Substitutions in an antibody Fv against Aquifex aeolicus Hfq

The surface this antibody covers is a stretch of β-strands and adjoining loops, where aliphatic and aromatic side chains lie among polar and charged ones. It belongs to the RNA-binding protein Hfq from Aquifex aeolicus. The structures and binding effects below are a model's predictions, plausible perhaps, but never measured.

The target sequence: MPYKLQESFLNTARKKRVKVSVYLVNGVRLQGRIRSFDLFTILLEDGKQQTLVYKHAITTIVPHERLEIEFEEAGVPGQG

The starting Fv: VH: EVQLVQSGAEVKKPGASVKVSCKASGYTFTSYYMHWVRQAPGQGLEWIGYIFPKIGYTTYRRKFQGRVTMTADTSTSTVYMELSSLRSEDTAVYYCARESGTRPSQALEYWGQGTLVTVSS VL: DVQVTQSPSSLSASVGDRVTITCRSSQSVINPLGSSPFSWYLHKPGKAPQLLIYEASKRASGVPDRFSGSGSGTDFTLTISSLQPEDFATYYCQQALVFPSTFGQGTKVEIK

The predicted pose of the binder on its target:
């Protein structure tokens, strides 16, 4: 489901403090680290500056390093 | 001493492809966006697109979408720009340029020497 | 696309003159983080462009004090306080806030 992928991506980037580029629907590029997020928003932090970004305004989030994301909904055979 | 050294001039016929290289040195190659900008004779600067080498992420200006491909070889610290289906209006000097790493500048801080691509029948 | 209109398209000046070049962006160039990714470049035939000013008003490393940038929002200015022989070149402004990044058409500064 898209929700699980989005949550896993965002949470991985947040936990690892990965710098990201966030592209908005109007073409603006923001940069920073994801401090926190909820269902509708992402708190992007760069130094002491914080920006609350509404997910509806985002087209793409590009991490500046590879994220090692495991998809939990894939149900790994043999767990059990 | 950041340096960007580009491949030599190319003469091509309409319909052909060209692949220009940009070898980077003096910095952590994978940590910076690399842009391509061109200048046709008598014209101003035109932004083509960029690549983030660490993950291979690319973005191209719409007019070049479908004709341009940017790649990076991290083992040689080299970015490539390939432009296909060449037309006479693609005659230009092509520059690679490294974006500043300083938030939120996005300025093109270091430039290659340029590669003249001439498209003529 | 964001249009950046640069003026004048050319000018003639003498060594020692104060030169002012302006750019107007069709959209405000201020990001939500409060910075303005607007830059100025110097370009001579046969050479690579050289970054002069970034973030509207900050001088790039190694750029002489005679170059200064100002402005915010939609209107930006490059000033050369005392023109030197090496400053005869074409100058370009650039907005990098909104994709795709766009340059002004250029201002050619010629020796009178």
């Amino acid at each position: 489901m898209p929700y699980k992928l989005q949550e896993s991506f965002l949470n991985t980037a947040r936990k690892k403090r990965v710098k990201v580029s966030v592209y908005l629907v109007n073409g603006v590029r923001l940069q920073g680290r994801i401090r926190s997020f909820d269902l509708f928003t992402i708190l992007l932090e760069d130094g002491k500056q914080q920006t609350l970004v509404y997910k509806h305004a985002i087209t793409t989030i590009v991490p500046h390093e590879r994220l090692e994301i495991e998809f939990e909904e894939a149900g790994v055979p043999g767990q059990g | 001493e950041v340096q960007l050294v580009q491949s030599g001039a190319e003469v091509k016929k309409p319909g052909a492809s060209v692949k220009v290289s940009c070898k980077a040195s003096g910095y952590t190659f994978t940590s910076y966006y690399m842009h391509w900008v061109r200048q046709a004779p008598g014209q101003g600067l035109e932004w083509i697109g960029y690549i983030f080498p660490k993950i291979g992420y690319t973005t191209y200006r719409r007019k070049f979408q479908g004709r341009v491909t940017m790649t990076a070889d991290t083992s040689t610290s080299t970015v490539y720009m390939e432009l296909s289906s060449l037309r006479s209006e693609d005659t230009a000097v092509y520059y690679c340029a490294r974006e500043s790493g300083t938030r939120p500048s996005q300025a093109l801080e270091y430039w290659g020497q340029g590669t003249l691509v001439t498209v003529s029948s | 696309d964001v249009q950046v209109t640069q003026s004048p398209s050319s000018l003639s000046a003498s060594v020692g003159d104060r030169v002012t070049i302006t750019c107007r962006s069709s959209q405000s160039v201020i990001n939500p983080l409060g910075s303005s990714p607007f830059s100025w470049y110097l370009h001579k035939p046969g050479k690579a462009p050289q970054l002069l000013i970034y973030e509207a008003s900050k001088r790039a490393s190694g750029v002489p004090d005679r170059f200064s940038g100002s402005g915010s929002g939609t209107d930006f200015t490059l000033t050369i306080s005392s023109l030197q022989p090496e400053d005869f070149a074409t100058y370009y402004c650039q907005q990098a806030l909104v994709f795709p990044s766009t340059f002004g058409q250029g201002t050619k500064v010629e020796i009178k």

Antibody residues always carry the label VH or VL, and numbered residues without one belong to Hfq. Numbering is sequential along each chain and follows no antibody scheme. Each step is made on the running best, initially the starting Fv, and compared with it.

1. VL Leu33, in CDR-L1, rests against Hfq's Thr51 and hydrogen-bonds through its backbone to Gln49. What does VL L33S do? Result: Predicted affinity is lower, and leucine stays. The complex cannot be modelled with confidence, so there are no new contacts to interpret. Serine may offer too little nonpolar surface for this site.

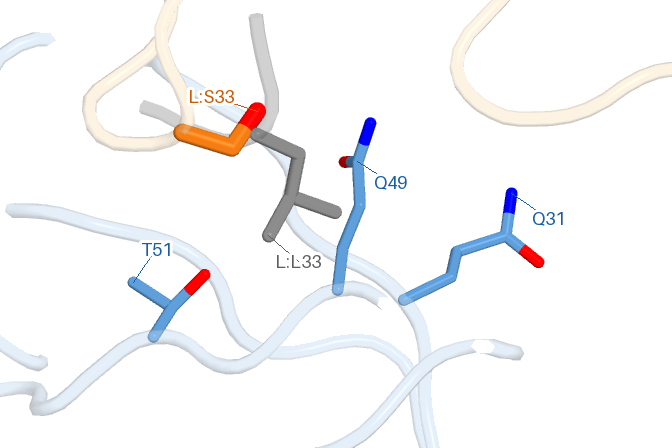
VL L33S beside Hfq's Gln31, Gln49 and Thr51, with the old side chain in gray, the new one in orange and target residues in blue. Only one of the repeated predictions is pictured each time, with dashes for its possible hydrogen bonds; a bond that most other predictions lack is treated as absent in the text.

2. In CDR-L3, VL Leu97 lies against Val28 of the target. How does the Fv fare with VL L97S? Result: Computed binding goes down, leaving the starting Fv as the running best. Again no reliable binding arrangement emerges. A reasonable guess is that a small polar side chain cannot replace the hydrophobic contact between leucine and valine.

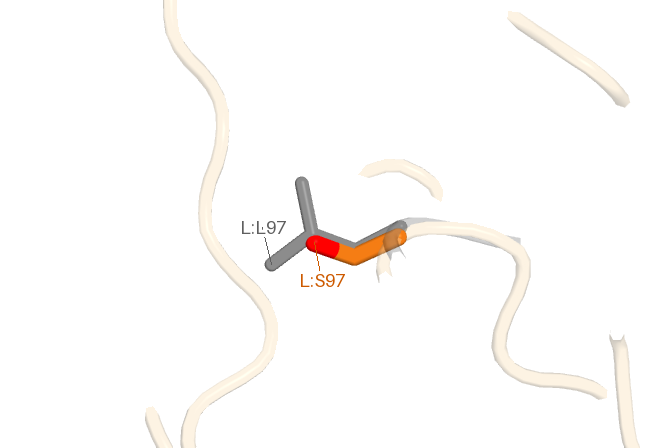
VL L97S, with the old binder superimposed on the new pose and no Hfq residue near enough to draw.

3. VH Arg103, in CDR-H3, leans on Asp46 and forms a salt bridge with it. What follows from VH R103M, which puts a long, uncharged side chain there? Result: The variant has lower predicted affinity and is set aside. Its placement on Hfq is uncertain. Methionine cannot form the salt bridge, and presumably offers nothing in this setting to offset the loss.

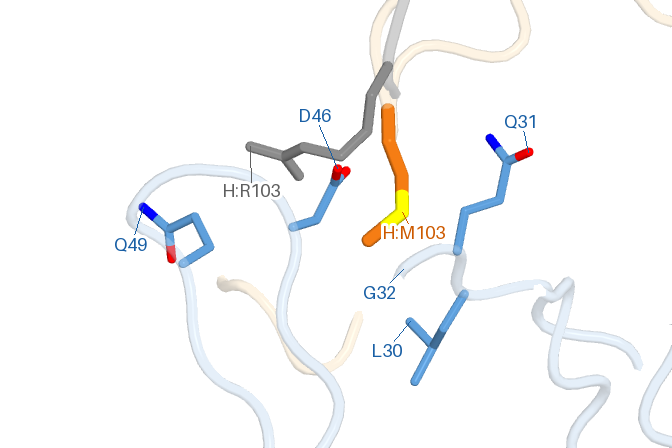
VH R103M with Hfq's Leu30, Gln31, Asp46 and Gln49.

4. Next door, VH Pro104 has no consistent contact with Hfq. Does VH P104N make a difference? Result: Computed binding goes up slightly, and this becomes the running best. The asparagine only grazes Gln49. Elsewhere, VL Leu33 takes over from VL Pro32 in touching Leu30, and VH Gln106 loses a hydrogen bond to Arg29. These contacts do not clearly explain the gain, though removing proline may let the loop settle differently.

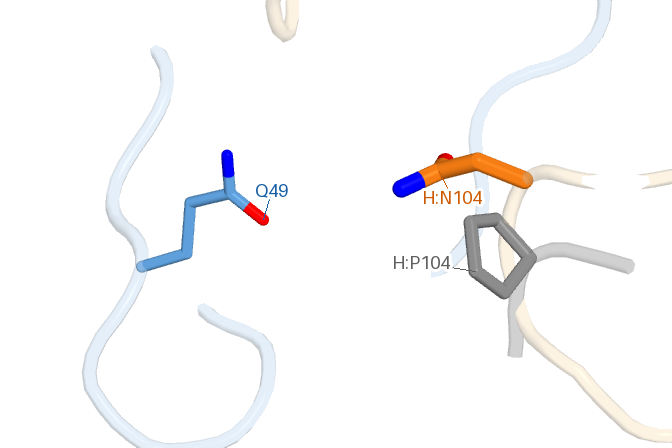
VH P104N with Hfq's Gln49.

5. In the running best, VH Tyr33 of CDR-H1 sits against Arg29 and hydrogen-bonds to Ser21 and Tyr23. What happens when VH Y33F removes its hydroxyl? Result: Predicted affinity is slightly higher, so phenylalanine is carried forward. The ring still meets Arg29 without either hydrogen bond, and the Leu30 contact passes back from VL Leu33 to VL Pro32. Perhaps those bonds did not quite repay the cost of taking the hydroxyl out of water.

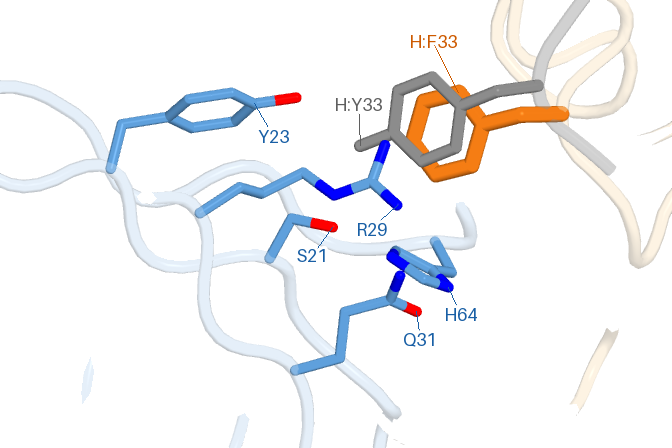
VH Y33F among Hfq's Ser21, Tyr23, Arg29 and His64.

6. VL Leu33 now touches only Thr51. What comes of placing an aromatic ring there with VL L33F? Result: Computed binding goes up by a large margin, and the substitution is kept. The phenylalanine contacts Leu30, Leu44, Glu45, Asp46, Gln49, Gln50 and Thr51, and its backbone hydrogen-bonds to Gln49. On the other chain, VH Tyr50 gains packing and a hydrogen bond with Arg29, while VH Glu99 bonds to Gln31. The broad, flat ring probably fills a patch across the strands that leucine reaches only at its edge.

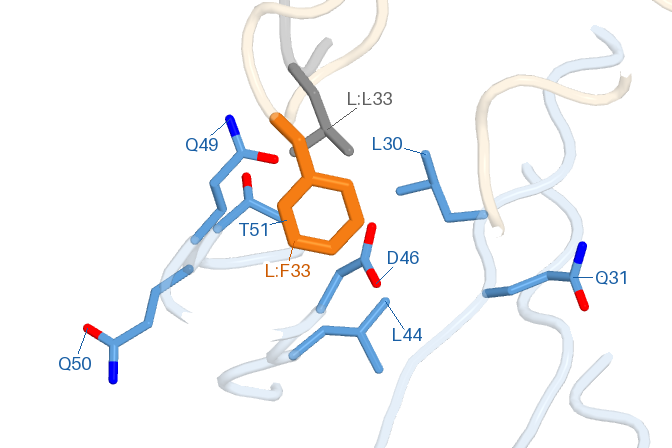
VL L33F with Hfq's Leu30, Leu44, Asp46, Gln49, Gln50 and Thr51.

7. VH Arg103 still has its packing and salt bridge with Asp46, while lying near the target's positively charged Lys19 and Arg33. Which way does VH R103P tip the balance? Result: With slightly higher predicted affinity, the proline variant becomes the running best. Proline hardly reaches Asp46, and the hydrogen bonds from VH Tyr50 to Arg29 and from the VL Phe33 backbone to Gln49 disappear. Relief of charge repulsion may help, but methionine also removes the charge and fares worse in step 3. Proline's stiffness, or the substitutions adopted since then, may account for the difference.

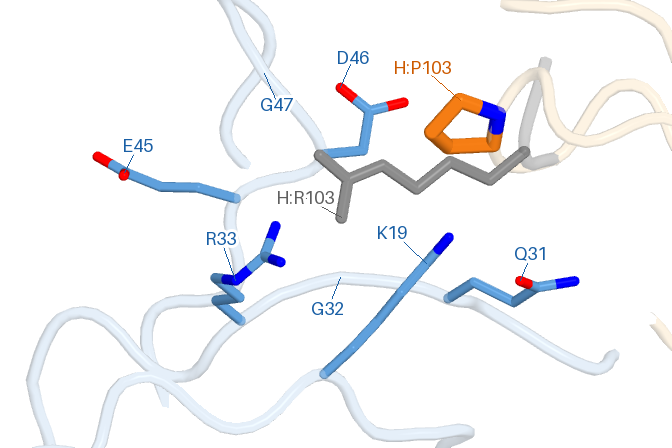
VH R103P with Hfq's Lys19, Gln31, Arg33 and Asp46.

8. VH Tyr57, in CDR-H2, lies against Tyr23 and Val62. What is the effect of taking away this hydroxyl with VH Y57F? Result: Predicted affinity is essentially unchanged, and tyrosine is retained. Phenylalanine meets the same residues, which suggests that the ring does the work here and the hydroxyl adds little.

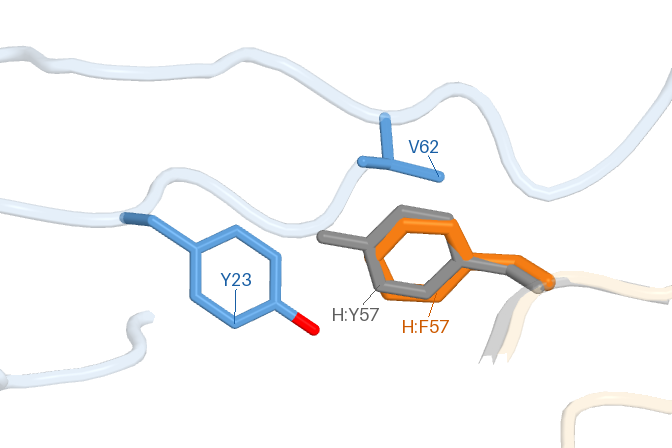
VH Y57F beside Hfq's Tyr23 and Val62.

9. Nearby, VH Thr59 just brushes Tyr23. How does the interface respond to VH T59F? Result: Computed binding holds about level, so the running best stands. The ring does settle against Tyr23, VH Pro103 packs against Asp46, and the hydrogen bonds lost in step 7 return. However, VH Gln106 gives up a hydrogen bond to the Arg29 backbone, and the gains and losses may cancel.

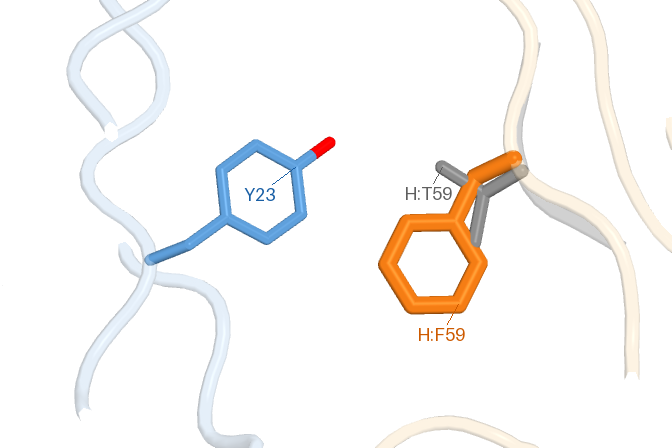
VH T59F next to Hfq's Tyr23.

10. Starting again from VH Thr59 and its glancing contact with Tyr23, what does the larger ring of VH T59W bring? Result: There is no appreciable change in predicted affinity, and threonine stays. Tryptophan rests on Tyr23, VH Tyr50 bonds to Arg29 and VH Pro103 meets Lys19, but VH Gln106 again loses its bond to the Arg29 backbone. Both aromatic substitutions suggest that this position tolerates bulk without rewarding it.

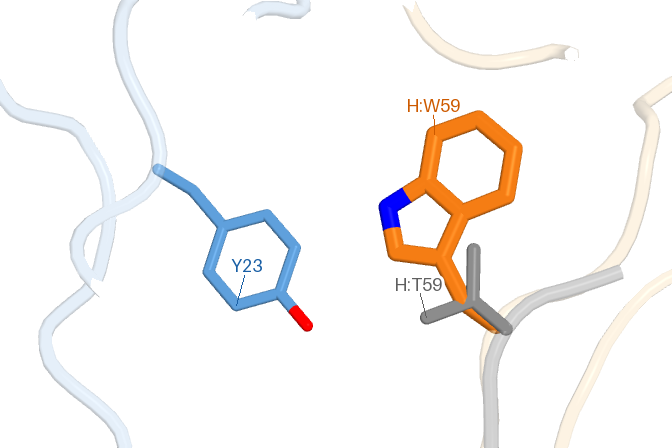
VH T59W next to Hfq's Tyr23.

11. VH Pro103 skims Asp46, and VH Gln106 hydrogen-bonds to both the backbone and the side chain of Arg29. VL Phe99, in CDR-L3, covers Gly27 and shares a backbone-to-backbone hydrogen bond with it. What happens when VH P103T/Q106H and VL F99E are made together? Result: Computed binding goes up a little, and all three are carried forward. VH Thr103 hydrogen-bonds to Lys19 and touches Lys19, Gln31 and Asp46. VH His106 preserves the bonds to Arg29 and adds packing against Arg29 and Gln31. VL Glu99 keeps the backbone bond to Gly27 and exchanges the packing there for a salt bridge with Arg29. Elsewhere, VH Tyr50 bonds to Arg29 and the VH Asn104 backbone to Gln31, while VH Phe33 leaves Arg29 and VH Glu99 loses its bond to Gln31. A closer polar match to the target is a plausible reason, but no single substitution can be given the credit.

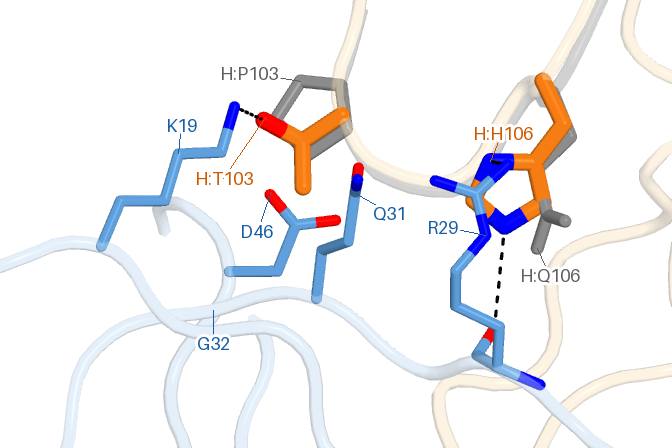
VH P103T/Q106H with Hfq's Lys19, Arg29, Gln31 and Asp46.

12. VL Phe33 contacts Leu30, Leu44, Glu45, Asp46, Gln49, Gln50 and Thr51, with a backbone hydrogen bond to Gln49. Now that other loops have changed, what does the reversal VL F33L do? Result: Predicted affinity is far lower, and phenylalanine remains. Leucine keeps only the Thr51 contact. VH Tyr50 lets go of Arg29, VH Phe33 trades His64 for Arg29, and VH Thr103 gains a hydrogen bond to Asp46. Together with step 6, this suggests that the ring's wide coverage matters in both sequence backgrounds.

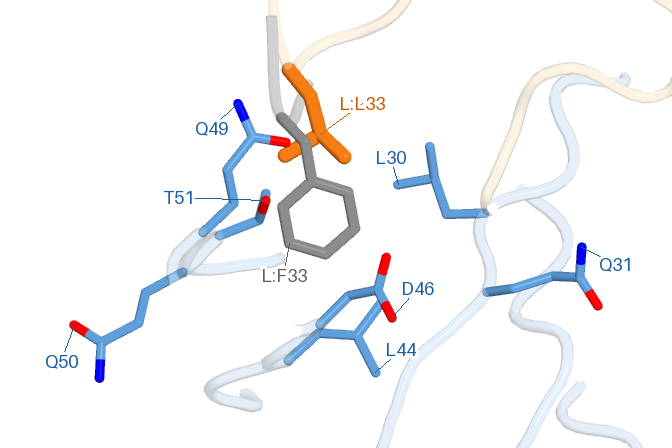
VL F33L with Hfq's Leu30, Leu44, Asp46, Gln49, Gln50 and Thr51.

13. VH Thr103 sits among Lys19, Gln31 and Asp46, hydrogen-bonded to the first. How is a positive charge received here with VH T103K? Result: Computed binding goes down slightly, so threonine is kept. The lysine touches Lys19 and Gln31 and bonds to Gln31 through its backbone, but forms no salt bridge with Asp46. VH Asn104 loses its backbone bond to Gln31, and VH His106 loses its packing and side-chain bond with Arg29. In exchange, VH Phe33 regains Arg29 and VH Glu99 regains Gln31. The likely cost is a positive charge close to Lys19 without the compensating salt bridge that arginine makes.

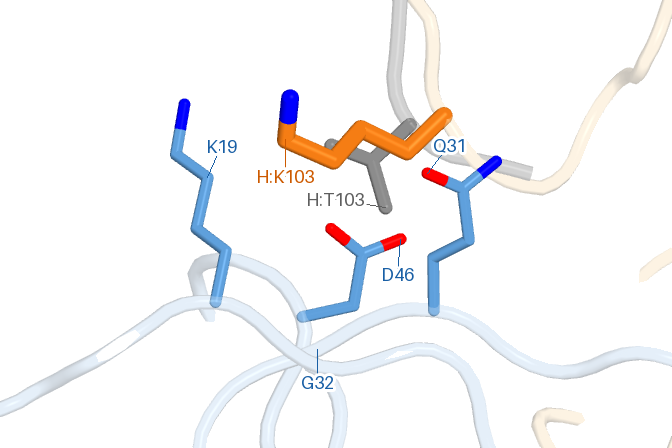
VH T103K with Hfq's Lys19, Gln31, Gly32 and Asp46.

14. VH Lys54, in CDR-H2, lies alongside Glu65. Does VH K54H alter the picture? Result: Predicted affinity stays about the same, and lysine is retained. Histidine rests against Glu65 as well. Since the lysine makes no salt bridge in the model, this contact probably depends little on a full positive charge.

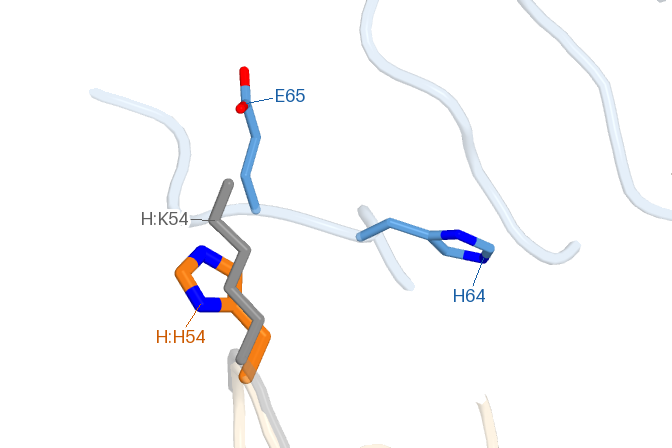
VH K54H beside Hfq's His64 and Glu65.

The best design overall is the one from step 11, whose predicted affinity is far higher than that of the starting Fv and whose interface is modelled with confidence. Relative to the start, it carries VH Y33F/R103T/P104N/Q106H and VL L33F/F99E.

Its sequence: VH: EVQLVQSGAEVKKPGASVKVSCKASGYTFTSYFMHWVRQAPGQGLEWIGYIFPKIGYTTYRRKFQGRVTMTADTSTSTVYMELSSLRSEDTAVYYCARESGTTNSHALEYWGQGTLVTVSS VL: DVQVTQSPSSLSASVGDRVTITCRSSQSVINPFGSSPFSWYLHKPGKAPQLLIYEASKRASGVPDRFSGSGSGTDFTLTISSLQPEDFATYYCQQALVEPSTFGQGTKVEIK

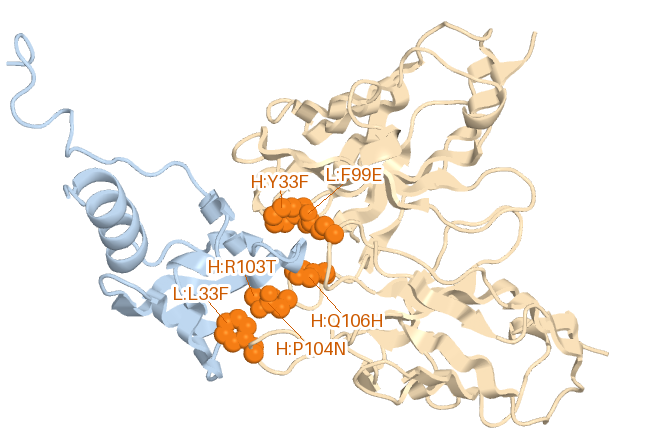
The whole final complex, with Hfq in pale blue, the Fv in pale orange and the side chains that differ from the start as orange spheres.

What, then, does this surface want from a binder? Above all, the predictions favor phenylalanine at VL 33, spread over the patch around Leu30, Leu44 and Thr51. They also favor keeping the hydrophobic VL Leu97 against Val28.

Around Arg29, the favored design supplies acids and hydrogen-bond partners: VH Glu99, VL Glu99, VH Tyr50 and VH His106. Near Lys19, Gln31 and Asp46 it uses the neutral, polar VH Thr103 and VH Asn104. The evidence for these is weaker, since the computed gains are slight, several substitutions arrive together, and VH Glu99 and VH Tyr50 are never varied. A ring without a hydroxyl suffices at VH 33 and VH 57, while an aromatic at VH 59 or histidine at VH 54 makes little predicted difference.

The predictions advise against leucine or serine at VL 33, serine at VL 97, and lysine at VH 103. Methionine at VH 103 is also disfavored, at least in the starting background.